Methionine, with its long, flexible, nonpolar side chain, is the signature residue of this binding site, recurring in both its strands and its loops. The target is PCu(A)C, a copper chaperone from Gammaproteobacteria, and its partner is a 68-residue minibinder.

Target sequence: MKLNTLLLSSLLLSTSALAQSDIMVHQAYARATPPAAVNSAFFGEVMNHSDVERYIVSASSEVAAKVELHDVIKEGDVMKMRQVPEFVIPAQGTLVLKPGSFHIMLLELKKPLQEGENIEVEITFKNGEKQMITAPVKKVMSGMAEHSSH

Starting binder sequence: MMTKLEELKKVLKERGFKFHYNPKYKILFIKAKNLEELAEIAEKFNLGVVEIADEEDPIFEVSVSHLE

Modelled complex:
Amino acid sequence: MKLNTLLLSSLLLSTSALAQSDIMVHQAYARATPPAAVNSAFFGEVMNHSDVERYIVSASSEVAAKVELHDVIKEGDVMKMRQVPEFVIPAQGTLVLKPGSFHIMLLELKKPLQEGENIEVEITFKNGEKQMITAPVKKVMSGMAEHSSH
Amino acid sequence: MMTKLEELKKVLKERGFKFHYNPKYKILFIKAKNLEELAEIAEKFNLGVVEIADEEDPIFEVSVSHLE
């Protein structure tokens, strides 16, 4: 809170406090959806530049009525998606959110997510800090991109 | 009276694909032996497919919330 005592006229620089976050999110994106789809997901890389573990305990977005933290586990030949109470971001490490692994699920979409749009996702950490992430909506294609793009 | 999702499951079963459906999140996980057949099915049902496991028989995640 040093800034509010010395430089009141510059408090619009709340951006400098955000720019000093020890958590950086890179390559964030949300999956584009066909018409009538009601679910999507948010992906990216959550980098922790501090010396302590950090934890994501919830997320929200105006585009979805429900937002859940998920992982995917493999049991034999079956992939199982499940909700988890938190994500761990290792000290000086990276949590990777990707298809088939940890991800943030966007449930009950208020409208389809169209490629080329942006959405905002707010992440809440265990210590109560919040971080707003703007993410482009992208068509996600892997292993069959040429066929499924038709 | 079959939904598009029920039709898709029937086609997958007839073509010998192993799959698991999660009704809560409306996602199919499909283990593909024949990628060309999976691509044909994906086009017919307007599916976006994403490979999620790089194994001998790759596993694909497919959202089907638009088929119910």
């Amino acid at each position: 809170m040093k800034l509010n005592t010395l430089l009141l006229s510059s408090l619009l620089l709340s951006t400098s406090a955000l720019a000093q976050s020890d958590i950086m999110v890179h390559q964030a994106y949300a999956r584009a959806t066909p018409p009538a789809a009601v679910n999507s997901a948010f992906f990216g890389e959550v980098m922790n530049h501090s010396d302590v573990e950090r934890y994501i305990v919830s997320a929200s977005s105006e585009v979805a009525a429900k937002v859940e933290l998920h992982d995917v586990i493999k049991e034999g030949d079956v992939m199982k998606m499940r909700q988890v109470p938190e994500f761990v971001i290792p000290a000086q490490g990276t949590l990777v959110l990707k298809p088939g692994s940890f991800h943030i699920m966007l449930l009950e979409l208020k409208k389809p997510l169209q490629e080329g749009e942006n959405i905002e996702v707010e992440i809440t950490f265990k210590n109560g800090e919040k971080q707003m992430i703007t993410a482009p909506v992208k068509k996600v294609m892997s292993g069959m991109a040429e066929h499924s793009s038709h | 009276m079959m939904t598009k999702l029920e039709e898709l499951k029937k086609v997958l079963k007839e073509r010998g694909f192993k799959f698991h459906y999660n009704p809560k999140y409306k996602i199919l996980f499909i283990k593909a032996k024949n990628l060309e057949e999976l691509a044909e099915i994906a086009e017919k049902f307007n599916l976006g497919v994403v490979e999620i496991a790089d194994e001998e028989d790759p596993i694909f995640e497919v959202s089907v919330s638009h088929l119910e």

All structures and outcomes here are computed from predicted models of the interface, and none is measured. Each round mutates the binder and compares the variant with the reference, the best design up to that point.

In round 1, p.Glu51His scores about level with the starting design, which remains the reference. Glu51, in the binder's third strand, only grazes target Ser142 and Gly143, while histidine makes a backbone-to-backbone hydrogen bond with Ser142. That bond brings no evident advantage, and the negative charge appears dispensable.

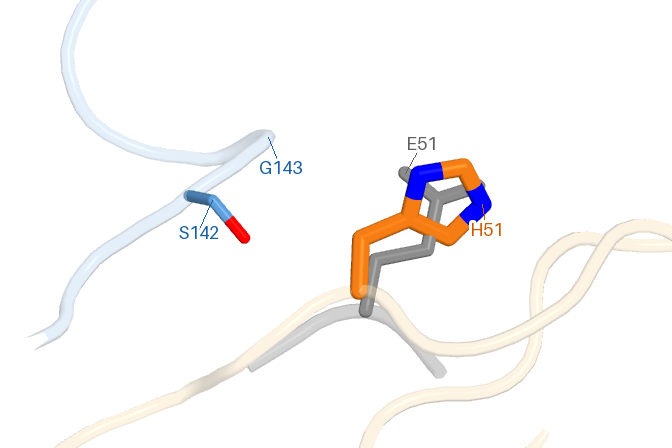
The p.Glu51His mutation, with the old side chain in gray, the new one in orange, and target Ser142 and Gly143 in blue. In every panel, a dashed line is a polar contact in that particular model; the description keeps to bonds found in a majority of the models.

With p.Tyr25Thr, round 2 gives a variant predicted to bind far more weakly. The binder's loop tyrosine lies against target His70, Met81 and Leu107, hydrogen-bonds to Glu68 and His70, and bonds through its backbone to Asn39. The variant cannot be placed reliably, but threonine is probably too short to cover the surface that the ring spans.

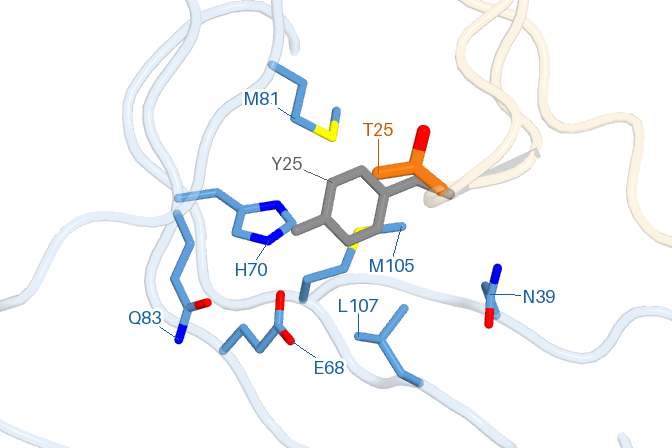
The p.Tyr25Thr variant laid onto the reference pose, near target Asn39, Glu68, His70, Met81 and Leu107.

Round 3 tests p.Glu51Thr, which underperforms in silico. The glutamate has only its light touch on target Ser142 and Gly143 to lose, and threonine usually suits a strand. With the variant's position on the target uncertain, the contacts do not explain the decline.

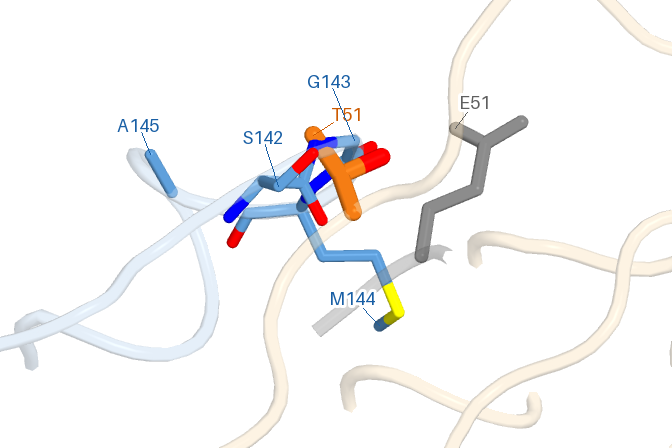
The p.Glu51Thr variant laid onto the reference pose, beside target Ser142, Gly143, Met144 and Ala145.

The round 4 mutation, p.Ser65Glu, is predicted to impair binding severely. Binder Ser65 sits in a loop and hydrogen-bonds to the backbone of target Val38. No dependable model of the variant complex emerges, though a longer, charged side chain lacking serine's hydroxyl plausibly fits poorly so close to the target backbone.

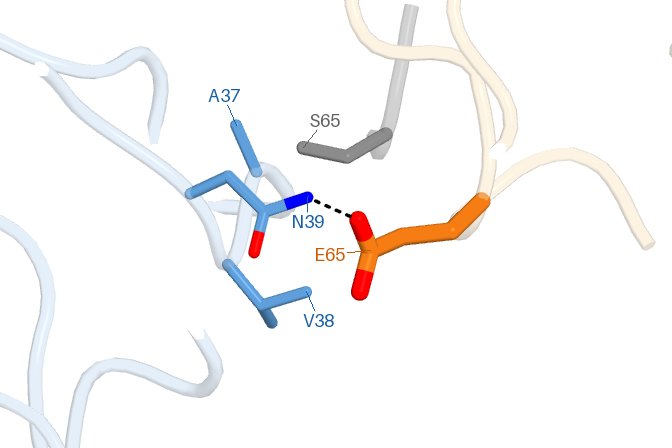
The p.Ser65Glu mutation beside target Ala37, Val38 and Asn39.

In round 5, p.Glu51Ser is inferior by the score. Again the starting contact with target Ser142 and Gly143 is slight, and the variant's placement is unresolved. Both small hydroxyl residues fare worse than glutamate or histidine, which may indicate a preference for a larger side chain.

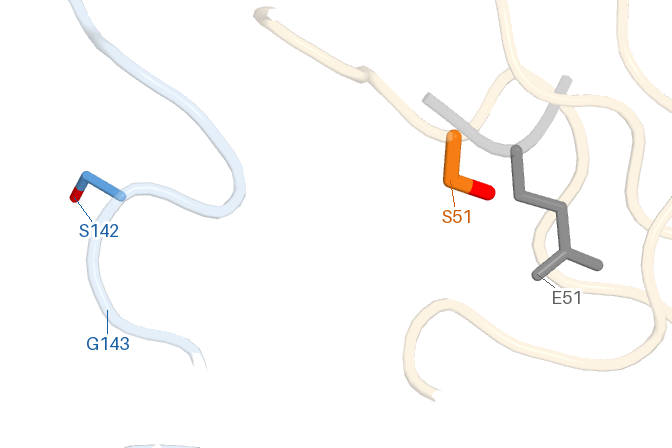
The p.Glu51Ser mutation next to target Ser142 and Gly143.

Round 6 introduces p.Phe60Gln, and the variant is predicted to bind more weakly. Phe60, in the binder's fourth strand, rests on target Met144. Aromatic rings pair well with methionine's polarizable sulfur, and a polar amide is probably a poor substitute, although the glutamine's own contacts cannot be assigned.

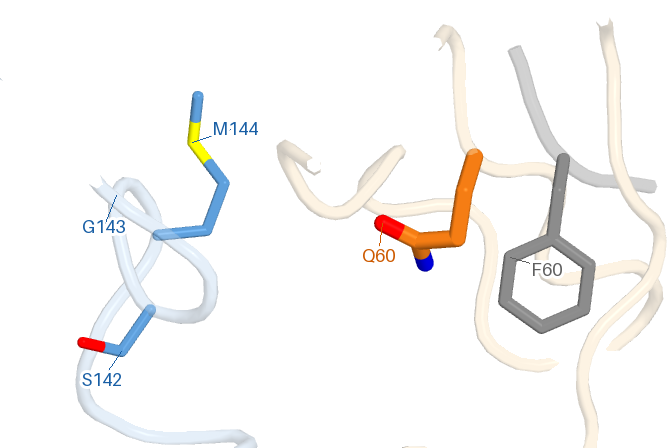
The p.Phe60Gln mutation with target Ser142, Gly143 and Met144.

In round 7, p.His66Ile underperforms the reference in silico. Binder His66 lies against Pro34 and Ala36 in a target loop. The variant has no trustworthy pose, but a flat ring may sit against proline better than a branched aliphatic group does.

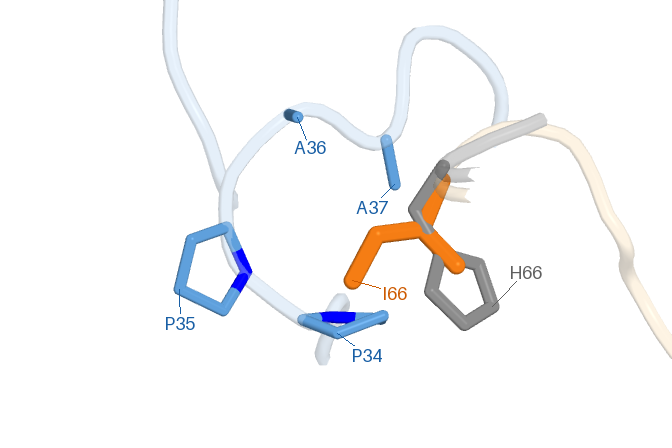
The p.His66Ile variant laid onto the reference pose, by target Pro34, Pro35, Ala36 and Ala37.

Round 8 combines p.His20Trp + p.Phe60His and is predicted to impair binding. His20, in the binder's first strand, contacts target Val78, while binder Phe60 contacts target Met144. A more polar residue at position 60 could be costly, as in round 6, but so could tryptophan's bulk. The modelled complex is uncertain, and the two effects cannot be separated.

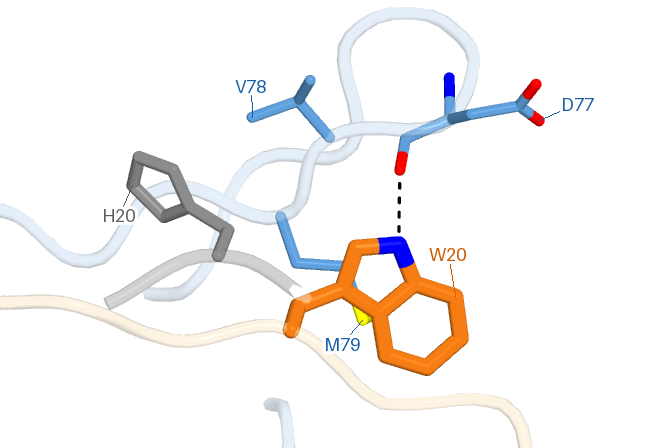
The p.His20Trp mutation near target Asp77, Val78 and Met79.

The pair in round 9, p.Ile27Arg + p.Glu55Ala, is far inferior by the score. In the reference, binder Ile27 meets target Met81 from the second strand, and binder Glu55 forms a salt bridge from a loop to target Lys74. One mutation puts charge at a nonpolar contact and the other removes a charge partner. Either could be responsible, and the variant settles into no clear pose.

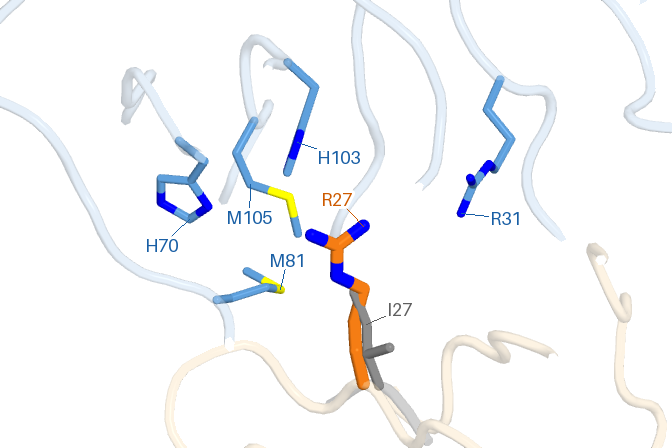
The p.Ile27Arg mutation among target Arg31, His70, Met81, His103 and Met105.

In round 10, p.Leu38Lys + p.His66Asp is predicted to bind more weakly. Leu38, in the binder's second helix, touches target Met144, and binder His66 touches target Pro34 and Ala36. Both replacements bring charge toward nonpolar partners, a plausible penalty, but the pose is unreliable and neither mutation is isolated.

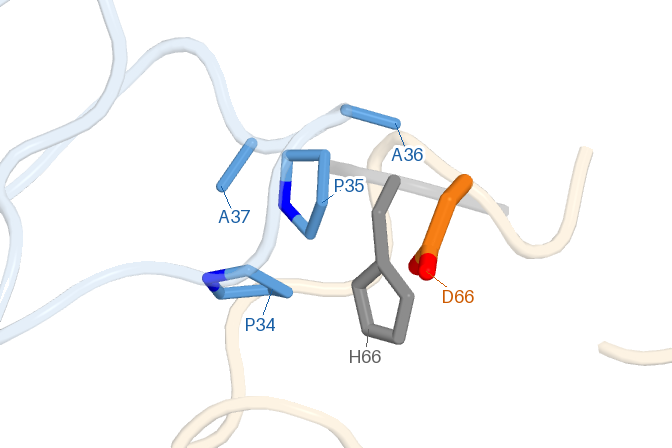
The p.His66Asp mutation alongside target Pro34, Pro35, Ala36 and Ala37.

Round 11 tests p.His20Asn + p.Ser63Phe, which is predicted to bind far more tightly. Ser63, in the binder's fourth strand, has no consistent partner, whereas phenylalanine reaches target Arg31, Asn39, Ser40, Ala41 and Met105. Binder Asn20 keeps the contact with target Val78 and adds a hydrogen bond to the backbone of target Met79.

Elsewhere, the backbones of binder Gly48 and Glu51 gain bonds to target Arg31 and Ser142 respectively, while binder Phe29 loses target Met81. The new ring seems to fill an unused patch, though this round alone cannot divide the credit. Both mutations enter the new reference.

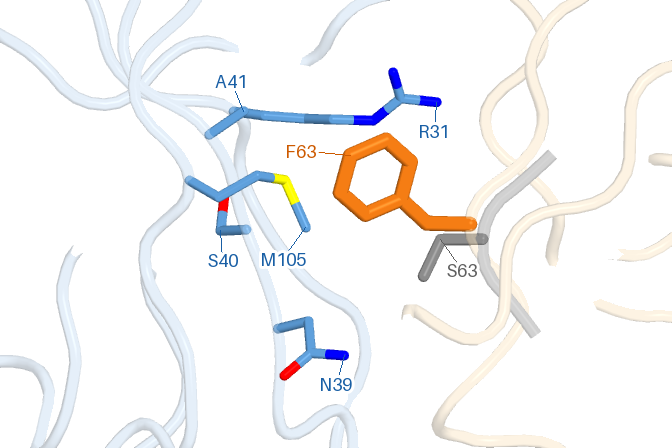
The p.Ser63Phe mutation with target Arg31, Asn39, Ser40, Ala41 and Met105.

In round 12, p.Phe63Leu is inferior to that reference by the score. Leucine retains target Arg31 but no longer reaches Asn39, Ser40, Ala41 or Met105, and binder Val49 loses its contacts with target Met141 and Ser142. Because binder Asn20 is unchanged, this comparison isolates position 63 and suggests that the ring's breadth matters beyond simple hydrophobicity. Phenylalanine stays.

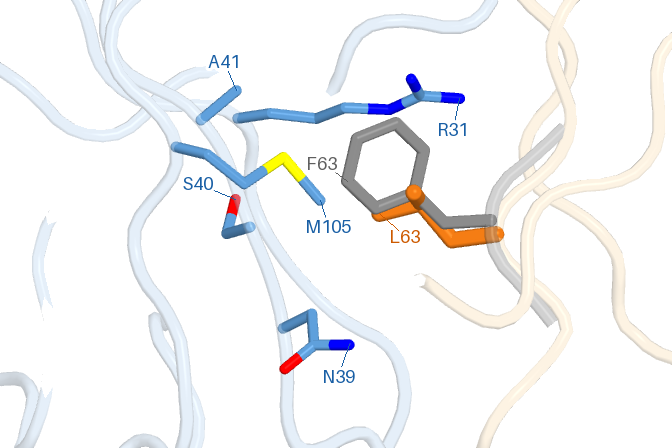
The p.Phe63Leu mutation with target Arg31, Asn39, Ser40, Ala41 and Met105.

Round 13 brings p.Val49Gly, which is predicted to improve binding. The binder's loop valine contacts target Met141 and Met144 and shares a backbone hydrogen bond with Ser142, while glycine merely brushes target Val140 and Met141. However, binder Val50 gains a backbone-to-backbone bond with target Val140, and binder Leu35 now meets target Met141 and Ser142.

Binder Leu38 and Gly48 lose their respective contacts with target Met144 and Arg31. Glycine's conformational freedom may let the neighboring backbone align better with the target loop, outweighing these losses. The mutation is carried forward.

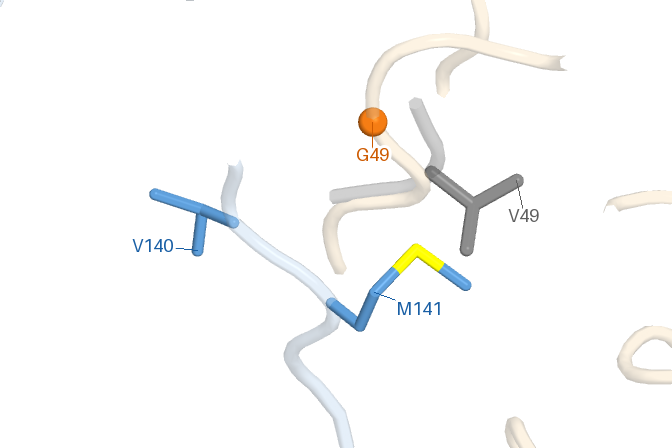
The p.Val49Gly mutation near target Val140 and Met141, with the previous binder laid onto the new pose.

In round 14, p.Tyr25Trp outperforms the reference in silico. Tryptophan gives up the hydrogen bonds to target Glu68 and His70, but keeps the backbone bond to Asn39 and the packing against His70, Met81, Met105 and Leu107, and extends to Arg82. Binder Phe29 also regains target Val72, and binder Leu38 and Ala39 meet target Met144 as binder Leu35 leaves target Met141 and Ser142.

Together with the threonine result, this suggests that aromatic surface matters more here than a hydroxyl group. The tryptophan variant becomes the reference.

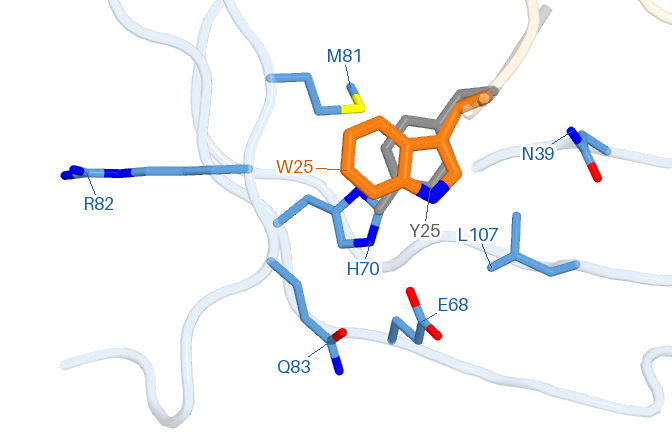
The p.Tyr25Trp mutation among target Asn39, Glu68, His70, Met81, Arg82 and Leu107.

The round 15 variant, p.Val50Leu, is predicted to bind much more weakly. Binder Val50 pairs its backbone with target Val140 and Ser142 and nestles against Met141 and Met144. Leucine preserves these except for Met144, which also loses binder Leu38 and Ala39, and the bond from binder Gly49 to target Arg31 disappears. The longer side chain may disturb the packing around that methionine.

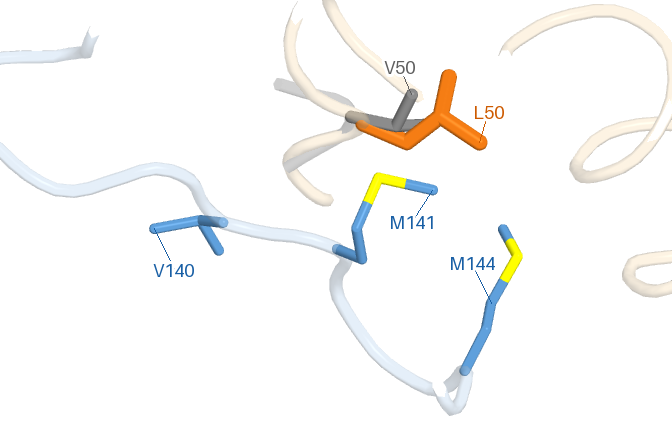
The p.Val50Leu mutation beside target Val140, Met141 and Met144.

In round 16, p.Val50Ala is far inferior by the score. Alanine likewise keeps the backbone bonds and target Met141 but loses Met144, and binder Ile52 loses its backbone bond to target Ser142. New contacts from binder Ala42 to target Met144 and binder Trp25 to target Glu68 do not compensate. Since both larger and smaller residues fare badly, valine's compact, branched shape appears to match the space.

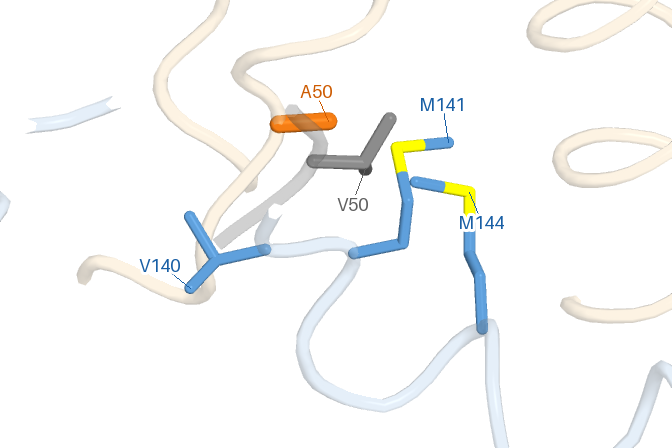
The p.Val50Ala mutation beside target Val140, Met141 and Met144.

The best design overall is the round 14 variant, p.His20Asn + p.Tyr25Trp + p.Val49Gly + p.Ser63Phe. Its interface is modelled with confidence, and it is predicted to bind far more tightly than the starting design.

Final binder sequence: MMTKLEELKKVLKERGFKFNYNPKWKILFIKAKNLEELAEIAEKFNLGGVEIADEEDPIFEVFVSHLE

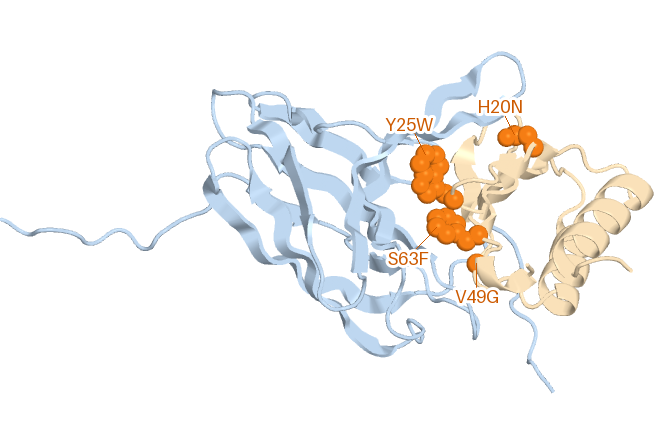
The whole final complex, with the target in pale blue, the binder in pale orange, and side chains that differ from the start as orange spheres.

The predictions favor a binder with broad aromatic residues at two positions: tryptophan at 25, over target His70, Met81 and Leu107, and phenylalanine at 63, against target Arg31, Ala41 and Met105. Along the target loop from Val140 to Met144, they favor glycine at binder position 49, valine at 50 and phenylalanine at 60. They also favor keeping binder Ser65 beside the backbone of target Val38, and binder His66 against target Pro34.

Binder Asn20 and the nonpolar Ile27 and Leu38 suit their partners, although they are tested only in paired mutations. In the final model, binder Glu51 forms a salt bridge with target Arg31, as do binder Asp54 and Asp57 with target Lys74. The predictions disfavor shrinking the aromatic residues, resizing Val50, placing serine or threonine at 51 or glutamate at 65, and swapping the nonpolar partners of the target's methionines for polar or charged ones.